Side-chain chemistry of a minibinder against an HTH arsR-type domain-containing protein

The site on this HTH arsR-type domain-containing protein mixes aromatic and aliphatic side chains with charged ones across several helices. A binder has to cover the apolar surface while compensating any polar groups it shields from water. All structures and outcomes described here are computed predictions, and none comes from an experiment.

Target sequence: MPANALDMTFKALADPTRRAILARLALGETSVQELAKPFAMSLPAVSQHLKVLETAGLVTRGRAAQWRPCRLEPKALKEATEWLDQYRQFWEQSFGKLDLYLKDIQAKETDT

Starting minibinder, 81 residues: SEFSAAEVERGQRILKKIRALDKAIAEKPDEESLKLFEEILEDYELGKKLMSPVDPEAGVDFFLFRIHASLILIEYEMNNQ

Predicted starting complex, target first:
Amino acid sequence: MPANALDMTFKALADPTRRAILARLALGETSVQELAKPFAMSLPAVSQHLKVLETAGLVTRGRAAQWRPCRLEPKALKEATEWLDQYRQFWEQSFGKLDLYLKDIQAKETDT
Amino acid sequence: SEFSAAEVERGQRILKKIRALDKAIAEKPDEESLKLFEEILEDYELGKKLMSPVDPEAGVDFFLFRIHASLILIEYEMNNQ
């Protein structure tokens, strides 16, 4: 995956609202109007989030149809997941360090 | 230590949940995985704070863990609703 595409993907995914939108689209494609209902957001606000997701390649929209369905792009999600899988050892290592640190603090407080 | 006994205990609970979620994601996510993820996120800032003395870059590791889990759970919901 090119570095710019990956940067755009992670920037898009950093927002909890955009992750919730992706979670809804995982259940099936829908219109912007239907998508906006569960989020209690204005149509322009939802559309702005969708633009970011579309630019990152995570969502597509129909061009010719007037209702223009919003749909997940599973390929981009899978590529991001596979990229992150290569780096699992780093956060697992950091959690290991945290585990040892917390055990050390606990042991010192028990000994006092 | 700059952390209270209560903060250390909460940190240990967060870490136990993270390990359980990592195992579930690697094998087969389920509805409990969604619940664990939500519970981890409730204490996410404390987890980051506890990592600061251990590794100044640990905030990045927590962020990457969070994104990875989110993507796998989105895929789970897509395939198993």

Binder helices 1 and 2 lie along the target from E92 to Q106, while helix 3 reaches from target W91 and F95 across to A26 and L27. Each trial modifies the incumbent, the best design so far, and is compared with it. Substituted residues always belong to the binder.

Trial 1 makes H68→F in helix 3, where histidine rests against target L84 and W91 and hydrogen-bonds to D85. The substitution is computed to be favorable and is carried forward. Phenylalanine gives up the hydrogen bond but keeps those neighbors and adds target T81 and R88, suggesting that broad packing is worth more here.

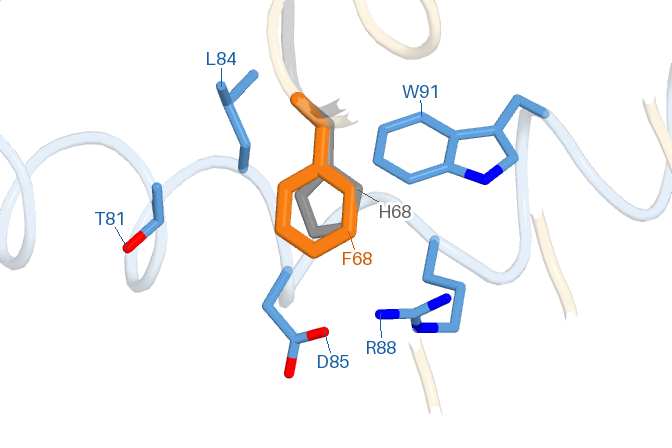
H68→F beside target T81, L84, D85, R88 and W91, with the old side chain gray, the new one orange and target residues blue. Throughout, dashed lines are the polar contacts of just the one model drawn; the text goes by what most predictions agree on, which may be fewer bonds.

Trial 2 combines V8→D, F65→M and S70→Y. V8 in helix 1 touches target L102 and I105; in helix 3, F65 meets target W91 and F95, and S70 grazes target R19. The variant is predicted to bind much more weakly and cannot be placed reliably. A carboxylate against apolar residues, lost aromatic packing or crowding by tyrosine could each contribute.

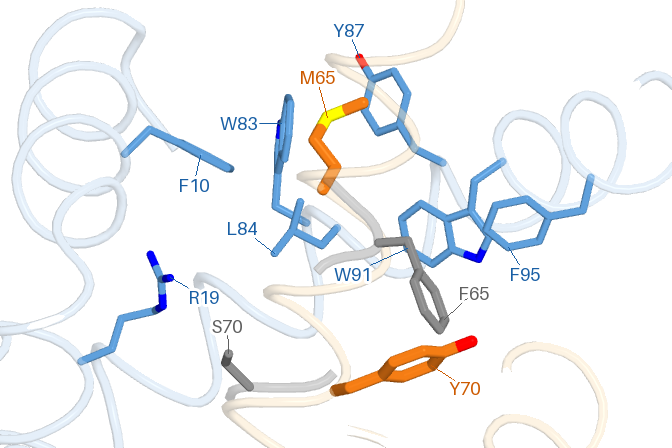
F65→M and S70→Y, overlaid on the earlier pose near target R19, W91 and F95.

Trial 3 joins L15→E and F62→M with the reversion F68→H. L15 in helix 1 contacts target F95, L98 and D99, F62 also meets target F95, and F68 covers the patch around target L84. Together they are computed to be strongly unfavorable, and no dependable complex emerges. Since the starting design docks with histidine, the other substitutions probably contribute, perhaps by putting glutamate beside target D99.

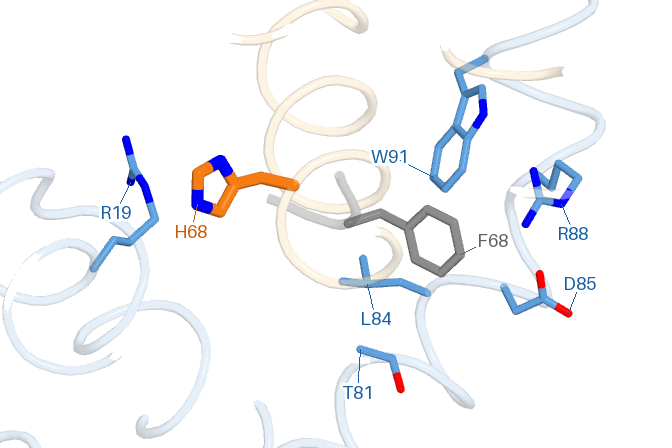
F68→H, overlaid on the earlier pose near target L84, D85 and W91.

Trial 4 introduces A26→K, D61→N and S70→D. Binder A26 and S70 only brush target R88 and R19, respectively, while D61 touches target F90 and W91 and hydrogen-bonds to S94. This design is predicted to bind much more tightly and becomes the incumbent. K26 forms a salt bridge with target E92, D70 forms another with target R19, and N61 keeps the bond to target S94 while adding one to the F90 backbone. The new charges plausibly offset repulsion between binder D22 and target E92 and between binder R66 and target R19, although no substitution can be credited alone.

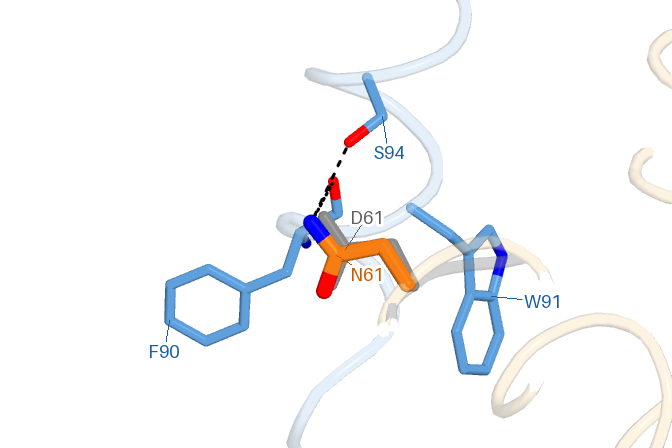
D61→N with target F90, W91 and S94.

Trial 5 makes D30→S, I72→T and E75→L. Loop residue D30 has no persistent partner, whereas I72 and E75 in helix 3 touch target T81 and L77, respectively. Predicted binding is much weaker. The binder shifts, with T72 on target L77 and L75 skimming target A26, and binder D22 loses its hydrogen bond to target W91. The helix 3 changes are the likelier causes.

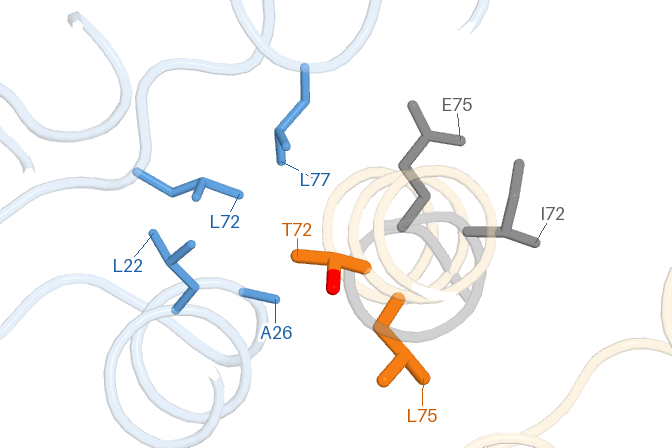
I72→T and E75→L near target A26 and L77, with the old binder overlaid on the new pose.

Trial 6 tests K48→S, L71→A and M78→F. K48 in helix 2 makes no lasting contact; in helix 3, L71 meets target L13, L77 and T81, and M78 meets target A26, L72 and P74. The set is computed to be roughly neutral, so the incumbent stays. A71 retains only target L77, while F78 keeps methionine's partners. Opposing effects may be cancelling.

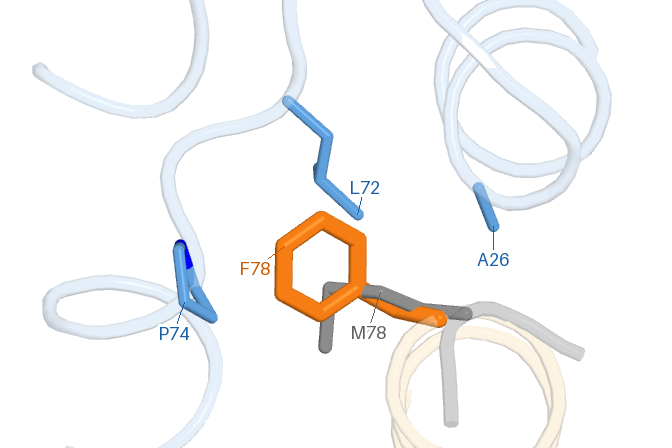
M78→F with target A26, L72 and P74.

Trial 7 combines M51→F, E75→L and M78→F. M51 in helix 2 lies against target S94, F95 and L98, E75 against target L77, and M78 against target A26, L72 and P74. The result is computed to be strongly unfavorable. In a displaced complex, F51 keeps only target L98, L75 moves to target L22, and F78 sits on target A26 and L27. The rigid rings may fit less readily than flexible methionines.

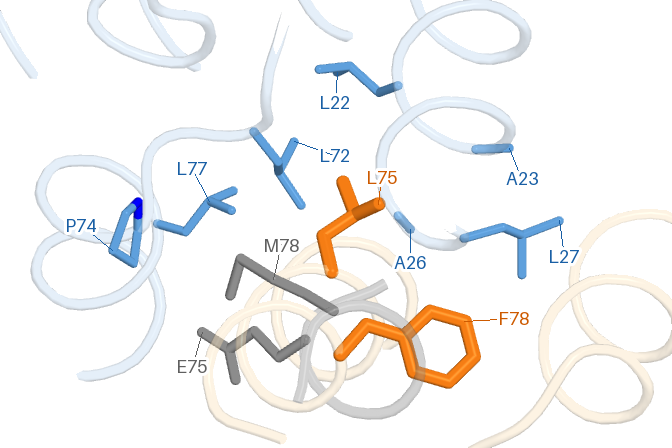
E75→L and M78→F among target L22, A26, L27 and L77.

Trial 8 makes Q12→R in helix 1, where glutamine touches target L102 and hydrogen-bonds to Q106. The variant is predicted to bind much more weakly. Arginine preserves both interactions, reaches target K103 and forms a salt bridge with target D99, but the binder moves and its D22 leaves target W91 and E92. The local gain seems to come at the expense of the wider fit.

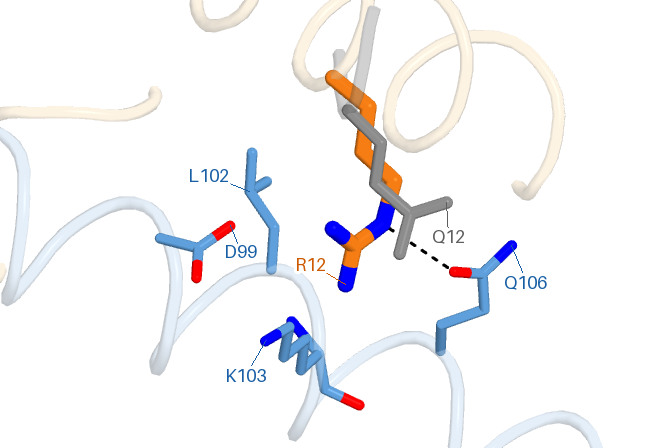
Q12→R with target D99, L102, K103 and Q106.

Trial 9 isolates M78→F, replacing the methionine that lies against target A26, L72 and P74. Alone, it is computed to be highly unfavorable. The binder repositions and F78 finds no stable partner. Its tolerance in trial 6 therefore appears to depend on context, possibly on room left by the smaller A71.

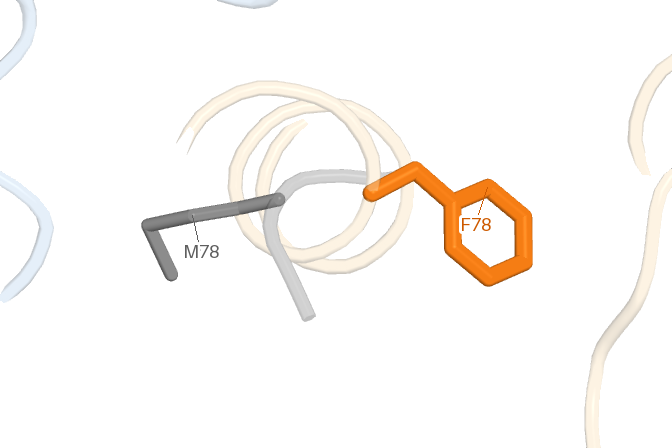
M78→F, with the old binder overlaid on the new pose.

Trial 10 isolates M51→F, at the contact with target S94, F95 and L98. Much weaker binding is predicted. The ring touches target L98 and L102 in a shifted complex, leaving S94 and F95. Methionine probably follows this surface in a way that phenylalanine cannot.

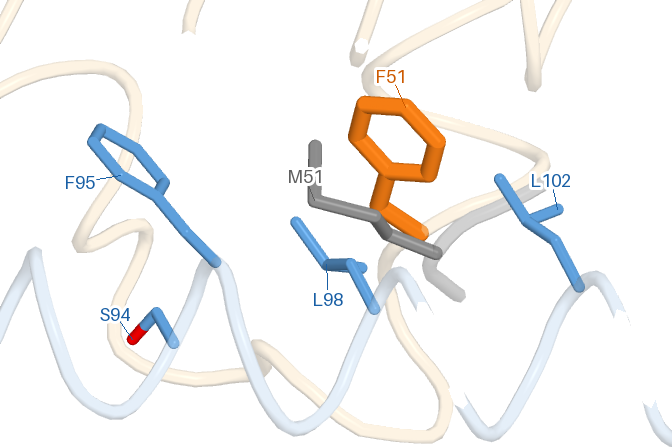
M51→F with target S94, F95, L98 and L102.

Trial 11 makes L71→F, enlarging the residue that meets target L13, L77 and T81. This is computed to be strongly unfavorable. Phenylalanine keeps those partners and adds target A80 and L84, while binder F3 and D70 lose packing against target Y101 and R19, respectively. The contacts do not clearly explain so large a penalty, though crowding is possible.

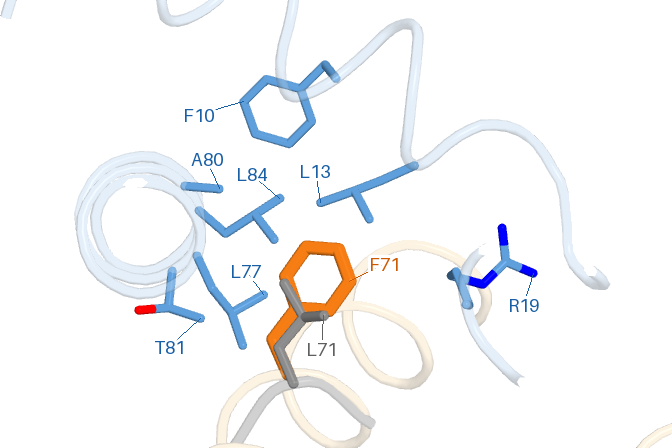
L71→F among target L13, L77, A80, T81 and L84.

Trial 12 reverses a charge with E75→R, where glutamate rests on target L77. The design is predicted to bind far more weakly. Arginine instead hydrogen-bonds to the backbone of target A23 and touches A26 and L27, and the binder is displaced. Its longer reach may encourage an arrangement that suits the remaining interface poorly.

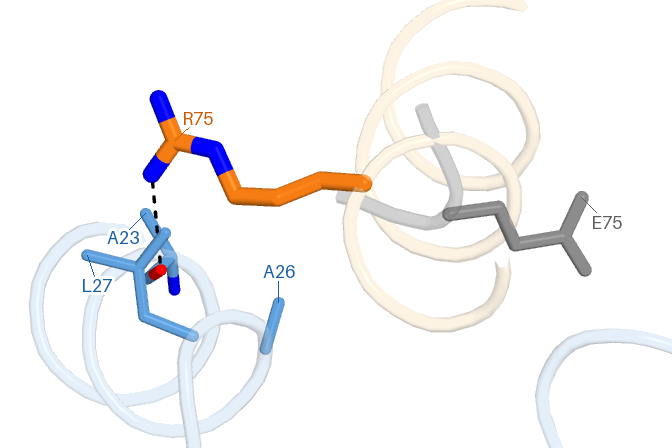
E75→R near target A23, A26 and L27, with the old binder overlaid on the new pose.

Trial 13 exchanges isomers with L15→I, against target F95, L98 and D99. The substitution is computed to be unfavorable. The partners are unchanged, so contacts offer no explanation; branching nearer the backbone may impair the fit or the helix.

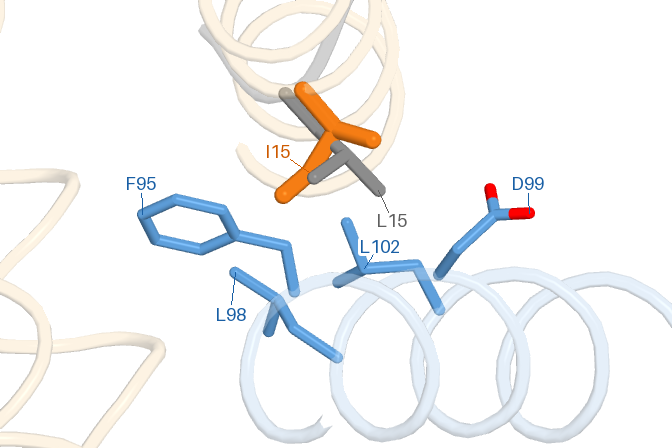
L15→I with target F95, L98, D99 and L102.

Trial 14 makes V54→L, I74→F and E75→M. V54 in helix 2 touches target K97 and Y101, I74 in helix 3 touches target L22, A23 and L77, and E75 shares that last partner. Predicted binding is far weaker. L54 adds target L98 and M75 moves to target A23 and A26, but F74 has no consistent contact and binder D70 loses its salt bridge to target R19. Helix 3 may be partly unseated.

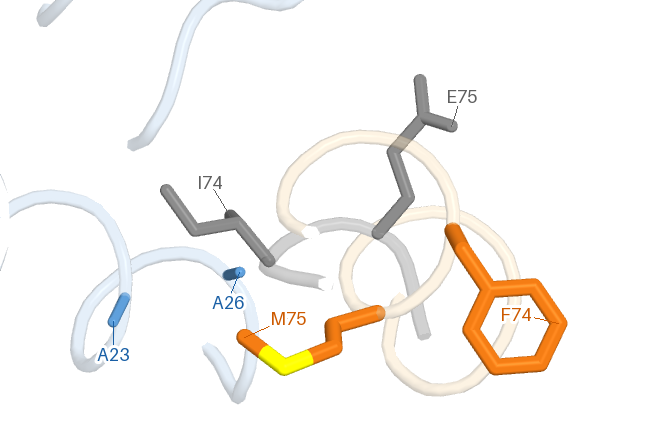
I74→F and E75→M near target A23 and A26, with the old binder overlaid on the new pose.

Trial 15 combines D55→E, F65→Y and E77→R. Loop residue D55 hydrogen-bonds to target S94 and touches K97, F65 meets target W91 and F95, and E77 contacts target L27. The combination is computed to be highly unfavorable and yields no trustworthy placement. Burying a hydroxyl among aromatic rings could be costly, but the three effects cannot be separated.

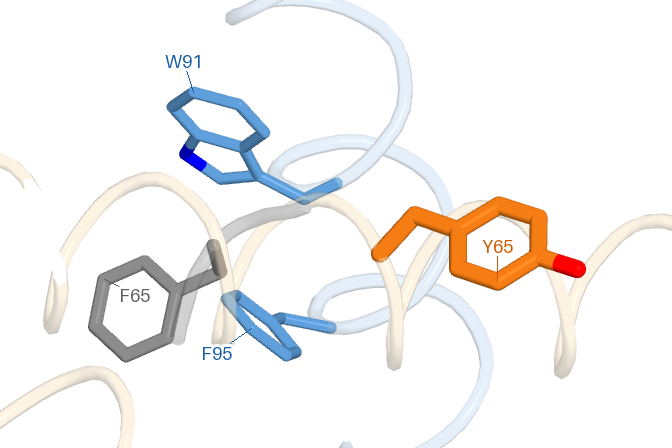
F65→Y, overlaid on the earlier pose beside target W91 and F95.

Trial 16 makes N61→I in helix 3, where asparagine touches target F90 and W91 and hydrogen-bonds to S94 and the F90 backbone. The variant is predicted to bind much more weakly. Isoleucine holds no regular contact and the binder shifts, suggesting that the amide's hydrogen bonds help set its position.

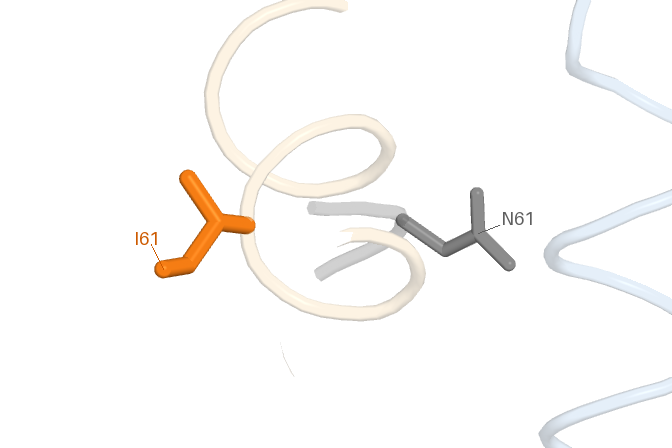
N61→I, with the old binder overlaid on the new pose.

The best design overall is that of trial 4, carrying A26→K, D61→N, H68→F and S70→D. It is predicted to bind much more tightly than the starting design, with a confidently modelled interface.

Final sequence: SEFSAAEVERGQRILKKIRALDKAIKEKPDEESLKLFEEILEDYELGKKLMSPVDPEAGVNFFLFRIFADLILIEYEMNNQ

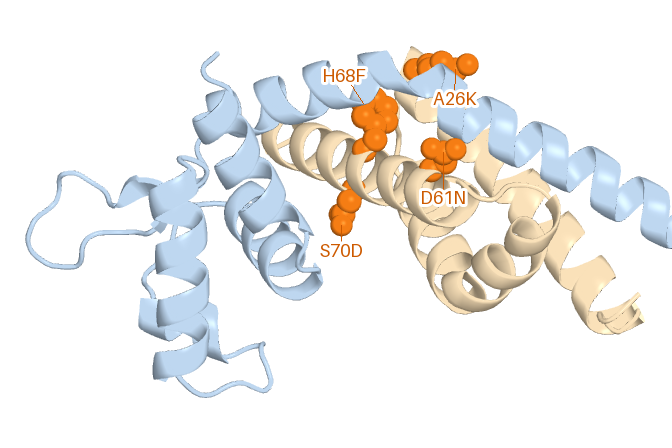
The final complex, with the target pale blue, the binder pale orange and side chains that differ from the start as orange spheres.

The predictions favor a closely fitted apolar core. Binder F68 supplies a ring for the patch around target L84 and W91, while binder L15, M51, F62 and F65 surround target F95 and its neighbors. Farther along helix 3, the moderately sized L71, I74 and M78 suit the surface around target L13, L22, A26 and L77. Around this core, the favored design pairs binder K26 with target E92, binder D70 with target R19, and the N61 amide with target F90 and S94, three features gained together.

The predictions also favor keeping binder Q12 and E75, and leucine over isoleucine at position 15. They disfavor isoleucine in place of the amide at 61, arginine at 12 or 75, and phenylalanine introduced alone at 51, 71 or 78. Added bulk or a new salt bridge is expected to help only if the rest of the binder stays seated.